Interface substitutions in a nanobody designed against 3-oxoacyl-ACP synthase

The starting design is a 126-residue nanobody modelled against 3-oxoacyl-ACP synthase from the Bacillus cereus group. Its long CDR3 lies across a patch of target helices and strands, with CDR1 and CDR2 alongside.

Target sequence, possibly one domain of the protein: MLEDQNKVNKPILTNASKERIQQSLQQSLQYNEEIFLSYYRNGYLHHLYITVTSIDPGNKSIHCLDAYGSHVQFKFEELIDIK

Starting nanobody: QVQLVESGGGLVQPGGSLRLSCAASGSISGYRIMGWYRQAPGKQRELVAHIAVPREIKYADSVKGRFTISRDNAKNTVYLQMNSLKPEDTAVYYCNERVYDWLDLFDDSDDVEESWGQGTQVTVSS

Here is the predicted structure of the unmutated complex.
């Protein structure tokens, strides 16, 4: 009940935004660079610093490390923005 | 459709080296994974190595340290340097390419363009 307060609709991405996201993912993967990810999960926008360790196109997902070195995973459909 | 042309197979003595090449013709934009699979008589085809970007390389455990995959984007060619060859490396080696459209990864589309070469024989025998 309280969890449903302040939920937002999933942002709709333009093709240009999707291209910028994929370019940032590839740069992080190739150069081991930390990036600031915005993602949508369970009705909320979340933000996290990550470094991409692999791209799994078959499962439409990416594998990352957070700032603490812990493994985290995201579906491409969850990715909203990268700064 | 991408067409893949392999070369570089042959007969070599144990401990020898071979370098396989696979040239891709055609132009497909997207996330491209190129690699090598092999199939020995009576066995299933298995991954040997694949590469997407220089840091995203995978090898089968049986070839780690002996084989090196690399890619020349200017020539649209992937290479497999095979060193310290053993009789168990005897197989037909197939080039493979999978191309994923970046936009399709964000939705439910399962479009992937997959291409296989015709294969090149590698025989390691004294």
């Amino acid at each position: 009940m309280l969890e449903d307060q302040n939920k937002v609709n999933k942002p709709i991405l333009t093709n240009a935004s999707k291209e910028r996201i994929q370019q940032s993912l590839q740069q992080s993967l190739q150069y081991n660079e930390e990036i600031f990810l915005s993602y949508y999960r369970n009705g909320y926008l979340h933000h996290l610093y990550i470094t991409v360790t692999s791209i799994d196109p078959g499962n439409k997902s990416i594998h990352c490390l957070d700032a603490y070195g812990s493994h985290v995973q995201f579906k491409f459909e969850e990715l909203i923005d990268i700064k | 459709q991408v067409q893949l042309v392999e070369s570089g197979g042959g007969l070599v003595q144990p401990g020898g080296s071979l370098r396989l090449s696979c040239a891709a013709s055609g132009s497909i934009s997207g996330y491209r994974i190129m690699g090598w699979y092999r199939q020995a008589p009576g066995k299933q085809r298995e991954l040997v190595a694949h590469i997407a970007v220089p840091r995203e390389i995978k090898y089968a455990d049986s070839v780690k340290g002996r084989f090196t995959i690399s890619r020349d984007n200017a020539k649209n060619t992937v290479y497999l340097q095979m060193n310290s060859l053993k009789p168990e490396d005897t197989a037909v080696y197939y080039c493979n390419e999978r191309v994923y459209d970046w936009l399709d990864l964000f939705d439910d589309s399962d479009d992937v363009e997959e291409s296989w070469g015709q294969g090149t024989q590698v025989t390691v025998s004294s």

Numbering runs sequentially along each chain rather than by an antibody scheme. In CDR3, W102, L103, L105 and F106 cover a surface that includes target K18, I21, Q22 and F76, and the acidic stretch after them reaches target K60. CDR1 rests on target I55 and P57, while CDR2 meets target L29, V52 and S54. All structures and binding outcomes here are computer predictions, not measurements. Each variant is compared with the parent sequence, the best design up to that point.

W102N/S109Q replaces a tryptophan that hydrogen bonds to target Q22 and also touches Q26, I55 and F76, along with a serine whose backbone bonds to target K60. The variant scores far below the parent and has no reliable docked structure. Asparagine probably cannot fill the space of the indole ring, though the two substitutions are not separated.

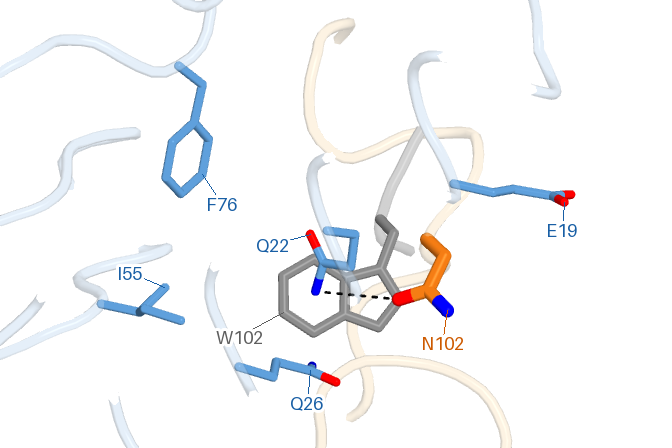
W102N near target Q22, Q26, I55 and F76, with the old side chain in gray, the new one in orange and target residues in blue. Each close-up shows one of several predicted models, with close polar atoms joined by dashes; the text goes by what most predictions agree on, which may be fewer bonds.

Y31F/V53G/L103F alters all three loops. Y31 lies on target I55 and P57, V53 on target L29, and L103 on target N15, K18 and E19. Predicted binding is much weaker, and the nanobody's placement becomes uncertain. Glycine may loosen CDR2, or phenylalanine may fit poorly against the target helix.

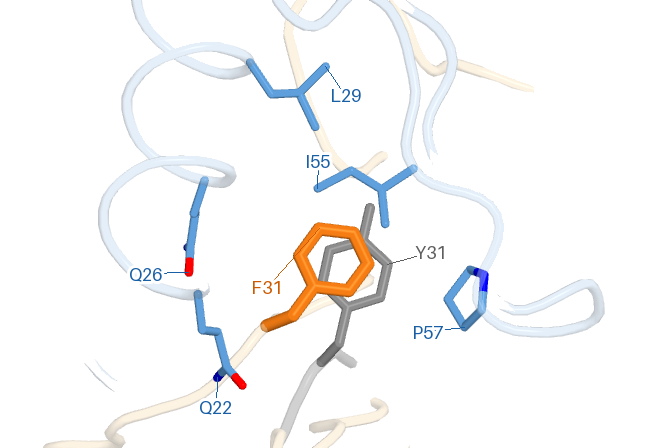
Y31F beside target L29, I55 and P57.

In Y31W/R55W/D110E, the tyrosine on target I55 and P57 changes along with two charged residues. R55 leans on target L29 and hydrogen bonds to the backbone of L29 and V52, while D110 forms a salt bridge with target K60. This variant is predicted to bind worse. W31 keeps the same partners and Y100 picks up target G58, but W55 touches L29 without the hydrogen bonds, and E110 only grazes K60. The added aromatic surface apparently fails to make up for the lost polar interactions.

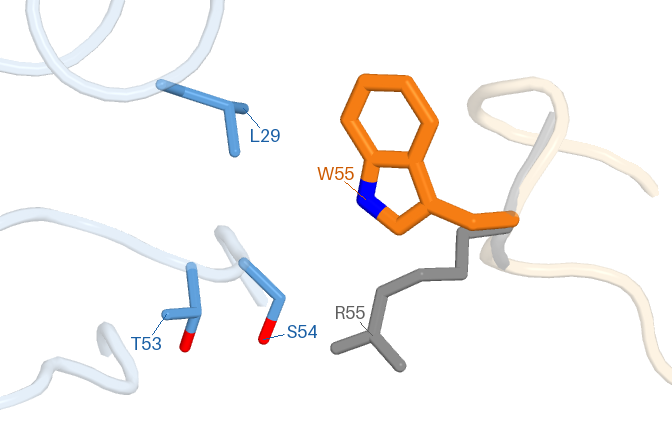
R55W near target L29, T53 and S54, with the old binder laid onto the new pose.

E56T/W102H/L103Y changes the glutamate against target S54, the tryptophan spanning target Q22 and F76, and the leucine beside target K18. It is expected to be a much weaker binder, and no dependable pose emerges. Histidine can still hydrogen bond, but its smaller, more polar ring may be a poor stand-in for tryptophan.

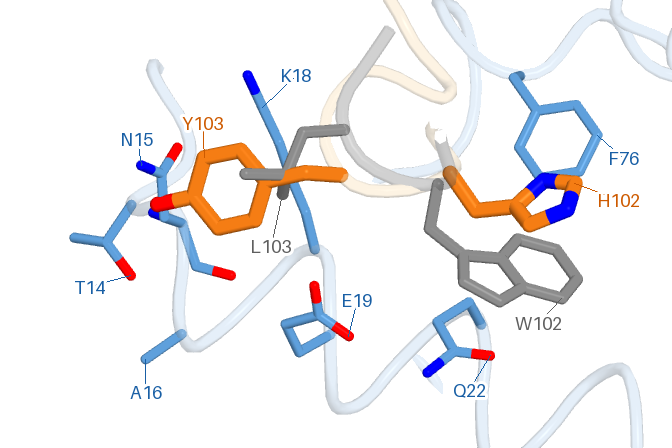
W102H and L103Y laid onto the parent's pose, near target N15, K18, E19, Q22 and F76.

F106M/D107E replaces the ring lodged among target L13, K18, I21 and F76, and lengthens an aspartate whose backbone bonds to target K60. The pair scores far below the parent, leaving no trustworthy contacts to read. Flexible methionine may fill this largely hydrophobic site less well than a rigid ring.

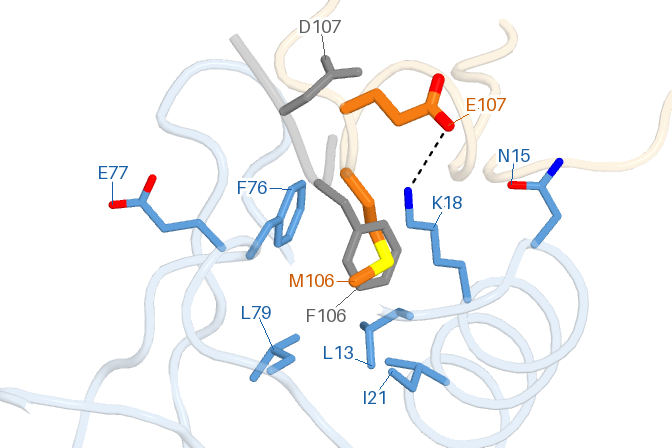
F106M and D107E with target L13, K18, I21 and F76.

R55S/E56I removes the arginine that bonds to the backbone of target L29 and V52, and the glutamate touching target S54. It is predicted to weaken binding greatly, with no well-defined complex. Serine is probably too short to reach the backbone carbonyls available to arginine.

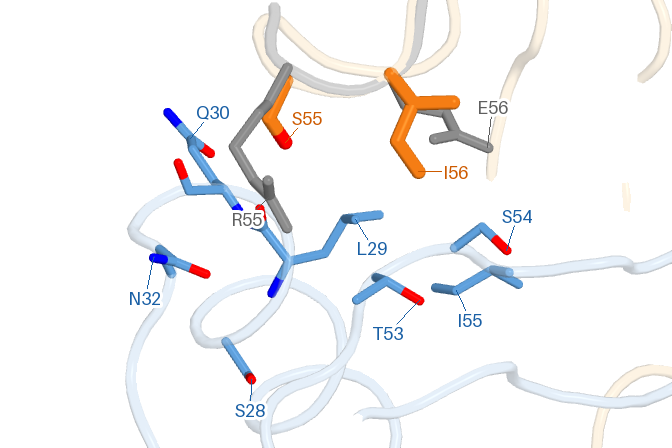
R55S and E56I placed on the parent's pose, near target L29, T53, S54 and I55.

Y31F/D107N takes the hydroxyl off the ring on target I55 and P57, and the charge off the residue whose backbone meets target K60. The variant is predicted to bind far worse and cannot be placed with confidence. The parent's contacts do not explain this, since both could in principle survive, although losing a negative charge near target lysines may matter.

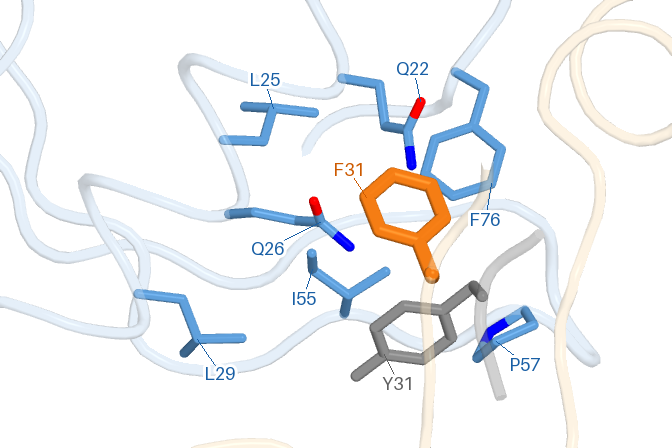
Y31F among target L25, Q26, L29, I55 and P57.

V53N/D108W changes the valine on target L29 and an aspartate that sits close to the like charge of target E77. It scores far below the parent, without a settled pose. Removing a repulsion should in general help, so the bulk of tryptophan or the fit of asparagine may outweigh any relief.

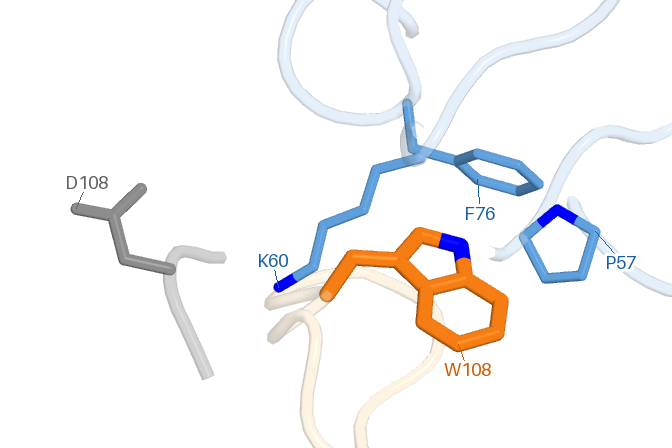
D108W overlaid on the parent's pose, with target P57, K60 and F76.

R55N/L105F shortens the arginine at the backbone of target L29 and V52, and enlarges the leucine between target P57 and F76. A much weaker binder is expected, and its geometry is uncertain. Lost reach at position 55 and crowding at position 105 are both plausible causes.

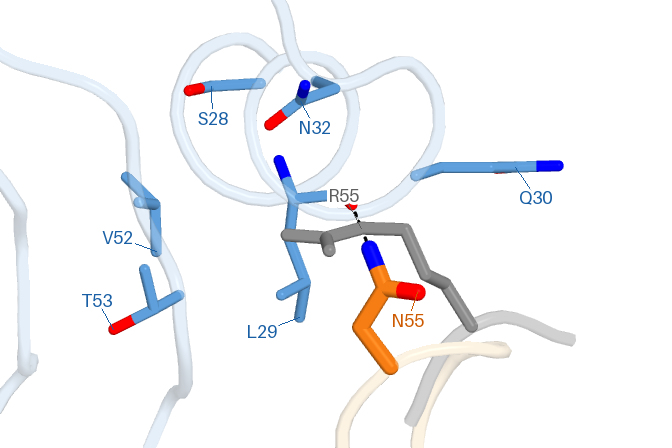
R55N near target L29, Q30, N32 and V52.

R55S/L103Y exchanges the same arginine together with the leucine lying along target N15, K18 and E19. Predicted binding falls sharply, and no convincing complex forms. Each substitution has already appeared in a poorly scoring variant, but never alone, so either could be responsible.

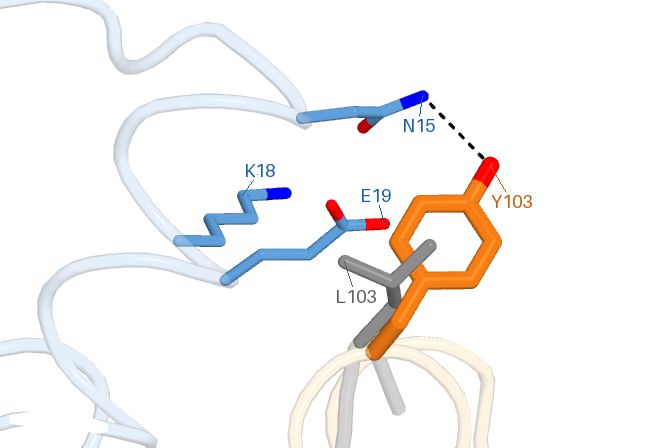
L103Y beside target N15, K18 and E19.

Y100S/L105F changes two residues that rest on target P57, with L105 also touching target F76. The variant scores far below the parent and yields no reliable pose. Aromatic rings often stack well on proline, so serine may give up useful packing, while phenylalanine may not fit the leucine's space.

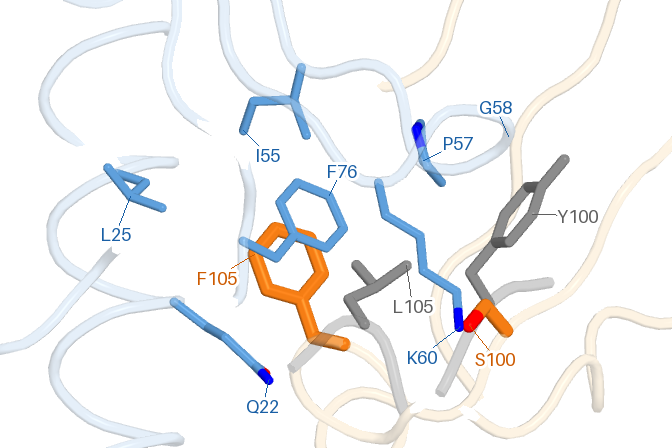
L105F and Y100S around target I55, P57, K60 and F76.

V53G/R55G/S109P replaces two side chains on target L29 and the serine whose backbone bonds to target K60. It is predicted to bind much worse, with the docking left unresolved. Two glycines probably cost CDR2 both contact and rigidity, and proline may distort CDR3.

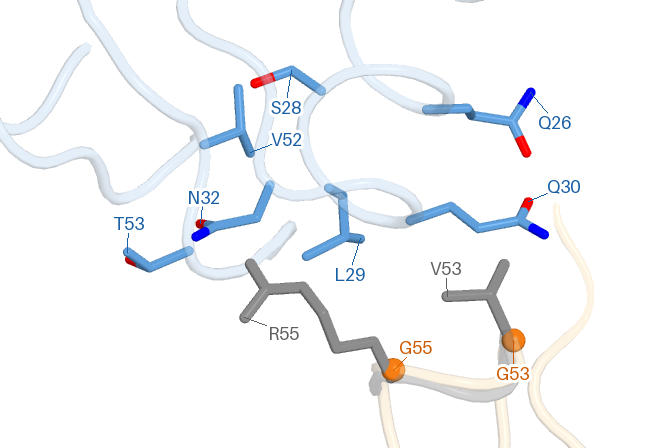
R55G and V53G set on the parent's pose, near target L29, Q30, N32 and V52.

I28G/E56Q/D108G changes an isoleucine with no steady target contact, the glutamate on target S54, and the aspartate near target E77. This variant scores above the parent. Q56 stays on S54 and adds a hydrogen bond to the backbone of target I55, while G108 only brushes target K60. Elsewhere, D107 gains a salt bridge with target K18, and R55 gains contact with target Q30 and N32. In exchange, R55 loses its bond to target V52, L103 leaves target E19, and the D104 backbone releases target K60.

Glutamine can donate a hydrogen bond where charged glutamate cannot, and glycine removes a repulsive charge without adding bulk. Either may contribute. All three substitutions are carried into the new parent sequence.

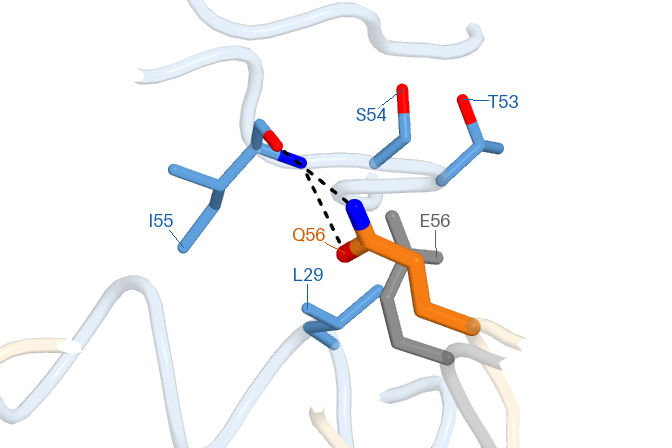
E56Q with target L29, T53, S54 and I55.

Y100T/G108W replaces the tyrosine on target P57 and the glycine that skims target K60. It is predicted to weaken binding greatly, and the pose is unreliable. This is the second poor result both for removing the ring at 100 and for placing tryptophan at 108, so lost packing and excess bulk remain likely explanations.

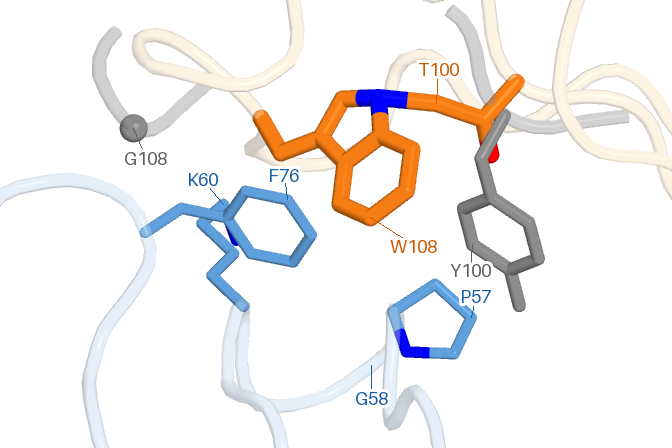
G108W and Y100T laid onto the parent's pose, near target P57, G58, K60 and F76.

L105W/D110S enlarges the leucine against target P57 and F76 and removes the aspartate paired with target K60. The variant scores far below the parent, with no clear binding mode. Serine cannot make the salt bridge, and tryptophan, like phenylalanine before it, may be too large for position 105.

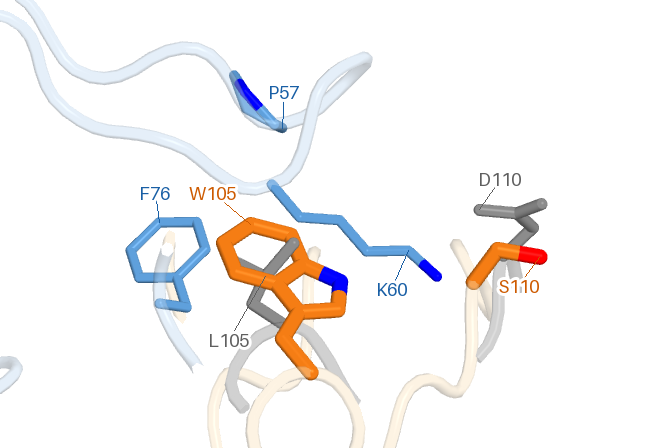
L105W and D110S with target P57, K60 and F76.

In R55N/Q56N/D104Y, the arginine now lying on target Q30 and N32 and the glutamine bonded to target I55 both shorten, and an aspartate at the edge of target K60 becomes aromatic. It is expected to be a far weaker binder. N55 makes only glancing contact with target T53, N56 keeps target S54 but loses the hydrogen bond, and Y104 finds no steady partner. The CDR2 positions seem to need length as well as polarity.

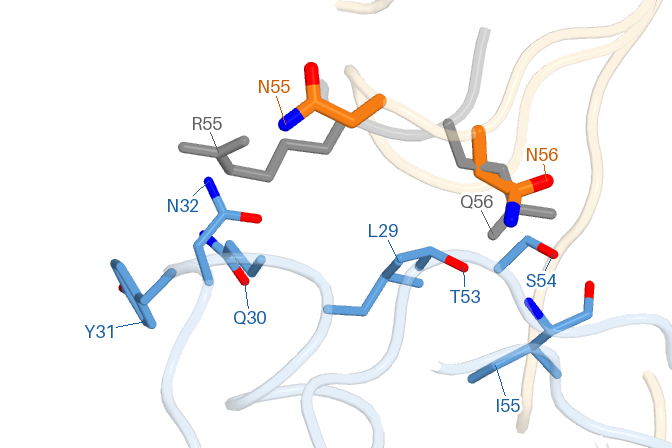
R55N and Q56N near target Q30, N32, T53, S54 and I55.

Y31F/V53S changes the tyrosine on target I55 and P57 and the valine on target L29. The pair is predicted to strengthen binding and joins the parent sequence. Both new residues keep the old partners, and R55 loses its contact with target Q30, so the contacts do not explain the gain. Y31F also appears in two variants that score very poorly, which suggests that their other substitutions, or the earlier background, account for those losses.

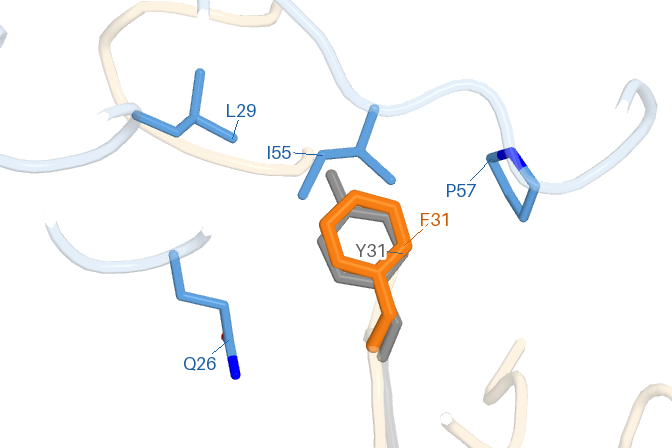
Y31F with target Q26, L29, I55 and P57.

R98K/S109I/E113I alters two CDR3 residues with no steady target contact and, at 109, a serine that by now only grazes target K60. The variant scores above the parent, and all three substitutions are kept. K98 and I113 still lack steady partners and I109 remains marginal to K60, but F106 now also reaches target L79. The benefit may be indirect, through the shape or charge of the loop.

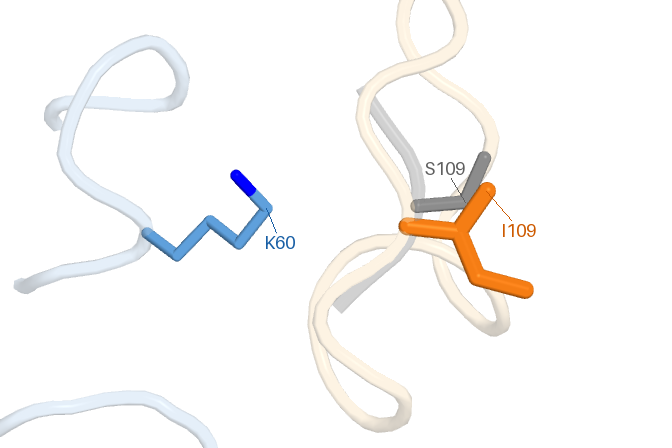
S109I beside target K60.

This variant, I28G/Y31F/V53S/E56Q/R98K/D108G/S109I/E113I, is the best design overall. It scores far above the starting nanobody, and its interface is predicted with confidence.

Final nanobody: QVQLVESGGGLVQPGGSLRLSCAASGSGSGFRIMGWYRQAPGKQRELVAHIASPRQIKYADSVKGRFTISRDNAKNTVYLQMNSLKPEDTAVYYCNEKVYDWLDLFDGIDDVIESWGQGTQVTVSS

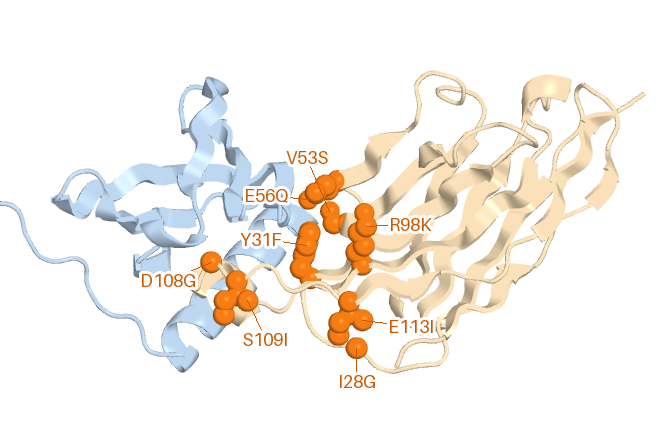
The whole final complex, with the target in pale blue, the binder in pale orange and side chains that differ from the start as orange spheres.

Because every variant combines substitutions, preferences at single positions are inferences. The predictions favor a hydrophobic CDR3 core: W102 across target Q22, Q26, I55 and F76, L103 on target N15 and K18, L105 between target P57 and F76, and F106 against target K18, I21, F76 and L79. Aromatic rings at binder positions 31 and 100 join I33 around target P57.

Around that core, they favor long hydrogen bond donors in CDR2, with R55 reaching target N32 and the backbone of L29 and V52, and Q56 reaching the backbone of target I55. Aspartates at 107 and 110 pair with target K18 and K60, respectively. Serine or valine suits position 53, and glycine suits 108, where the original aspartate lies near target E77. The changes to avoid, on these predictions, are replacing R55 or either paired aspartate, shrinking Y100, W102 or F106, placing glycine or asparagine at 53, and putting aromatic side chains at 103, 105 or 108.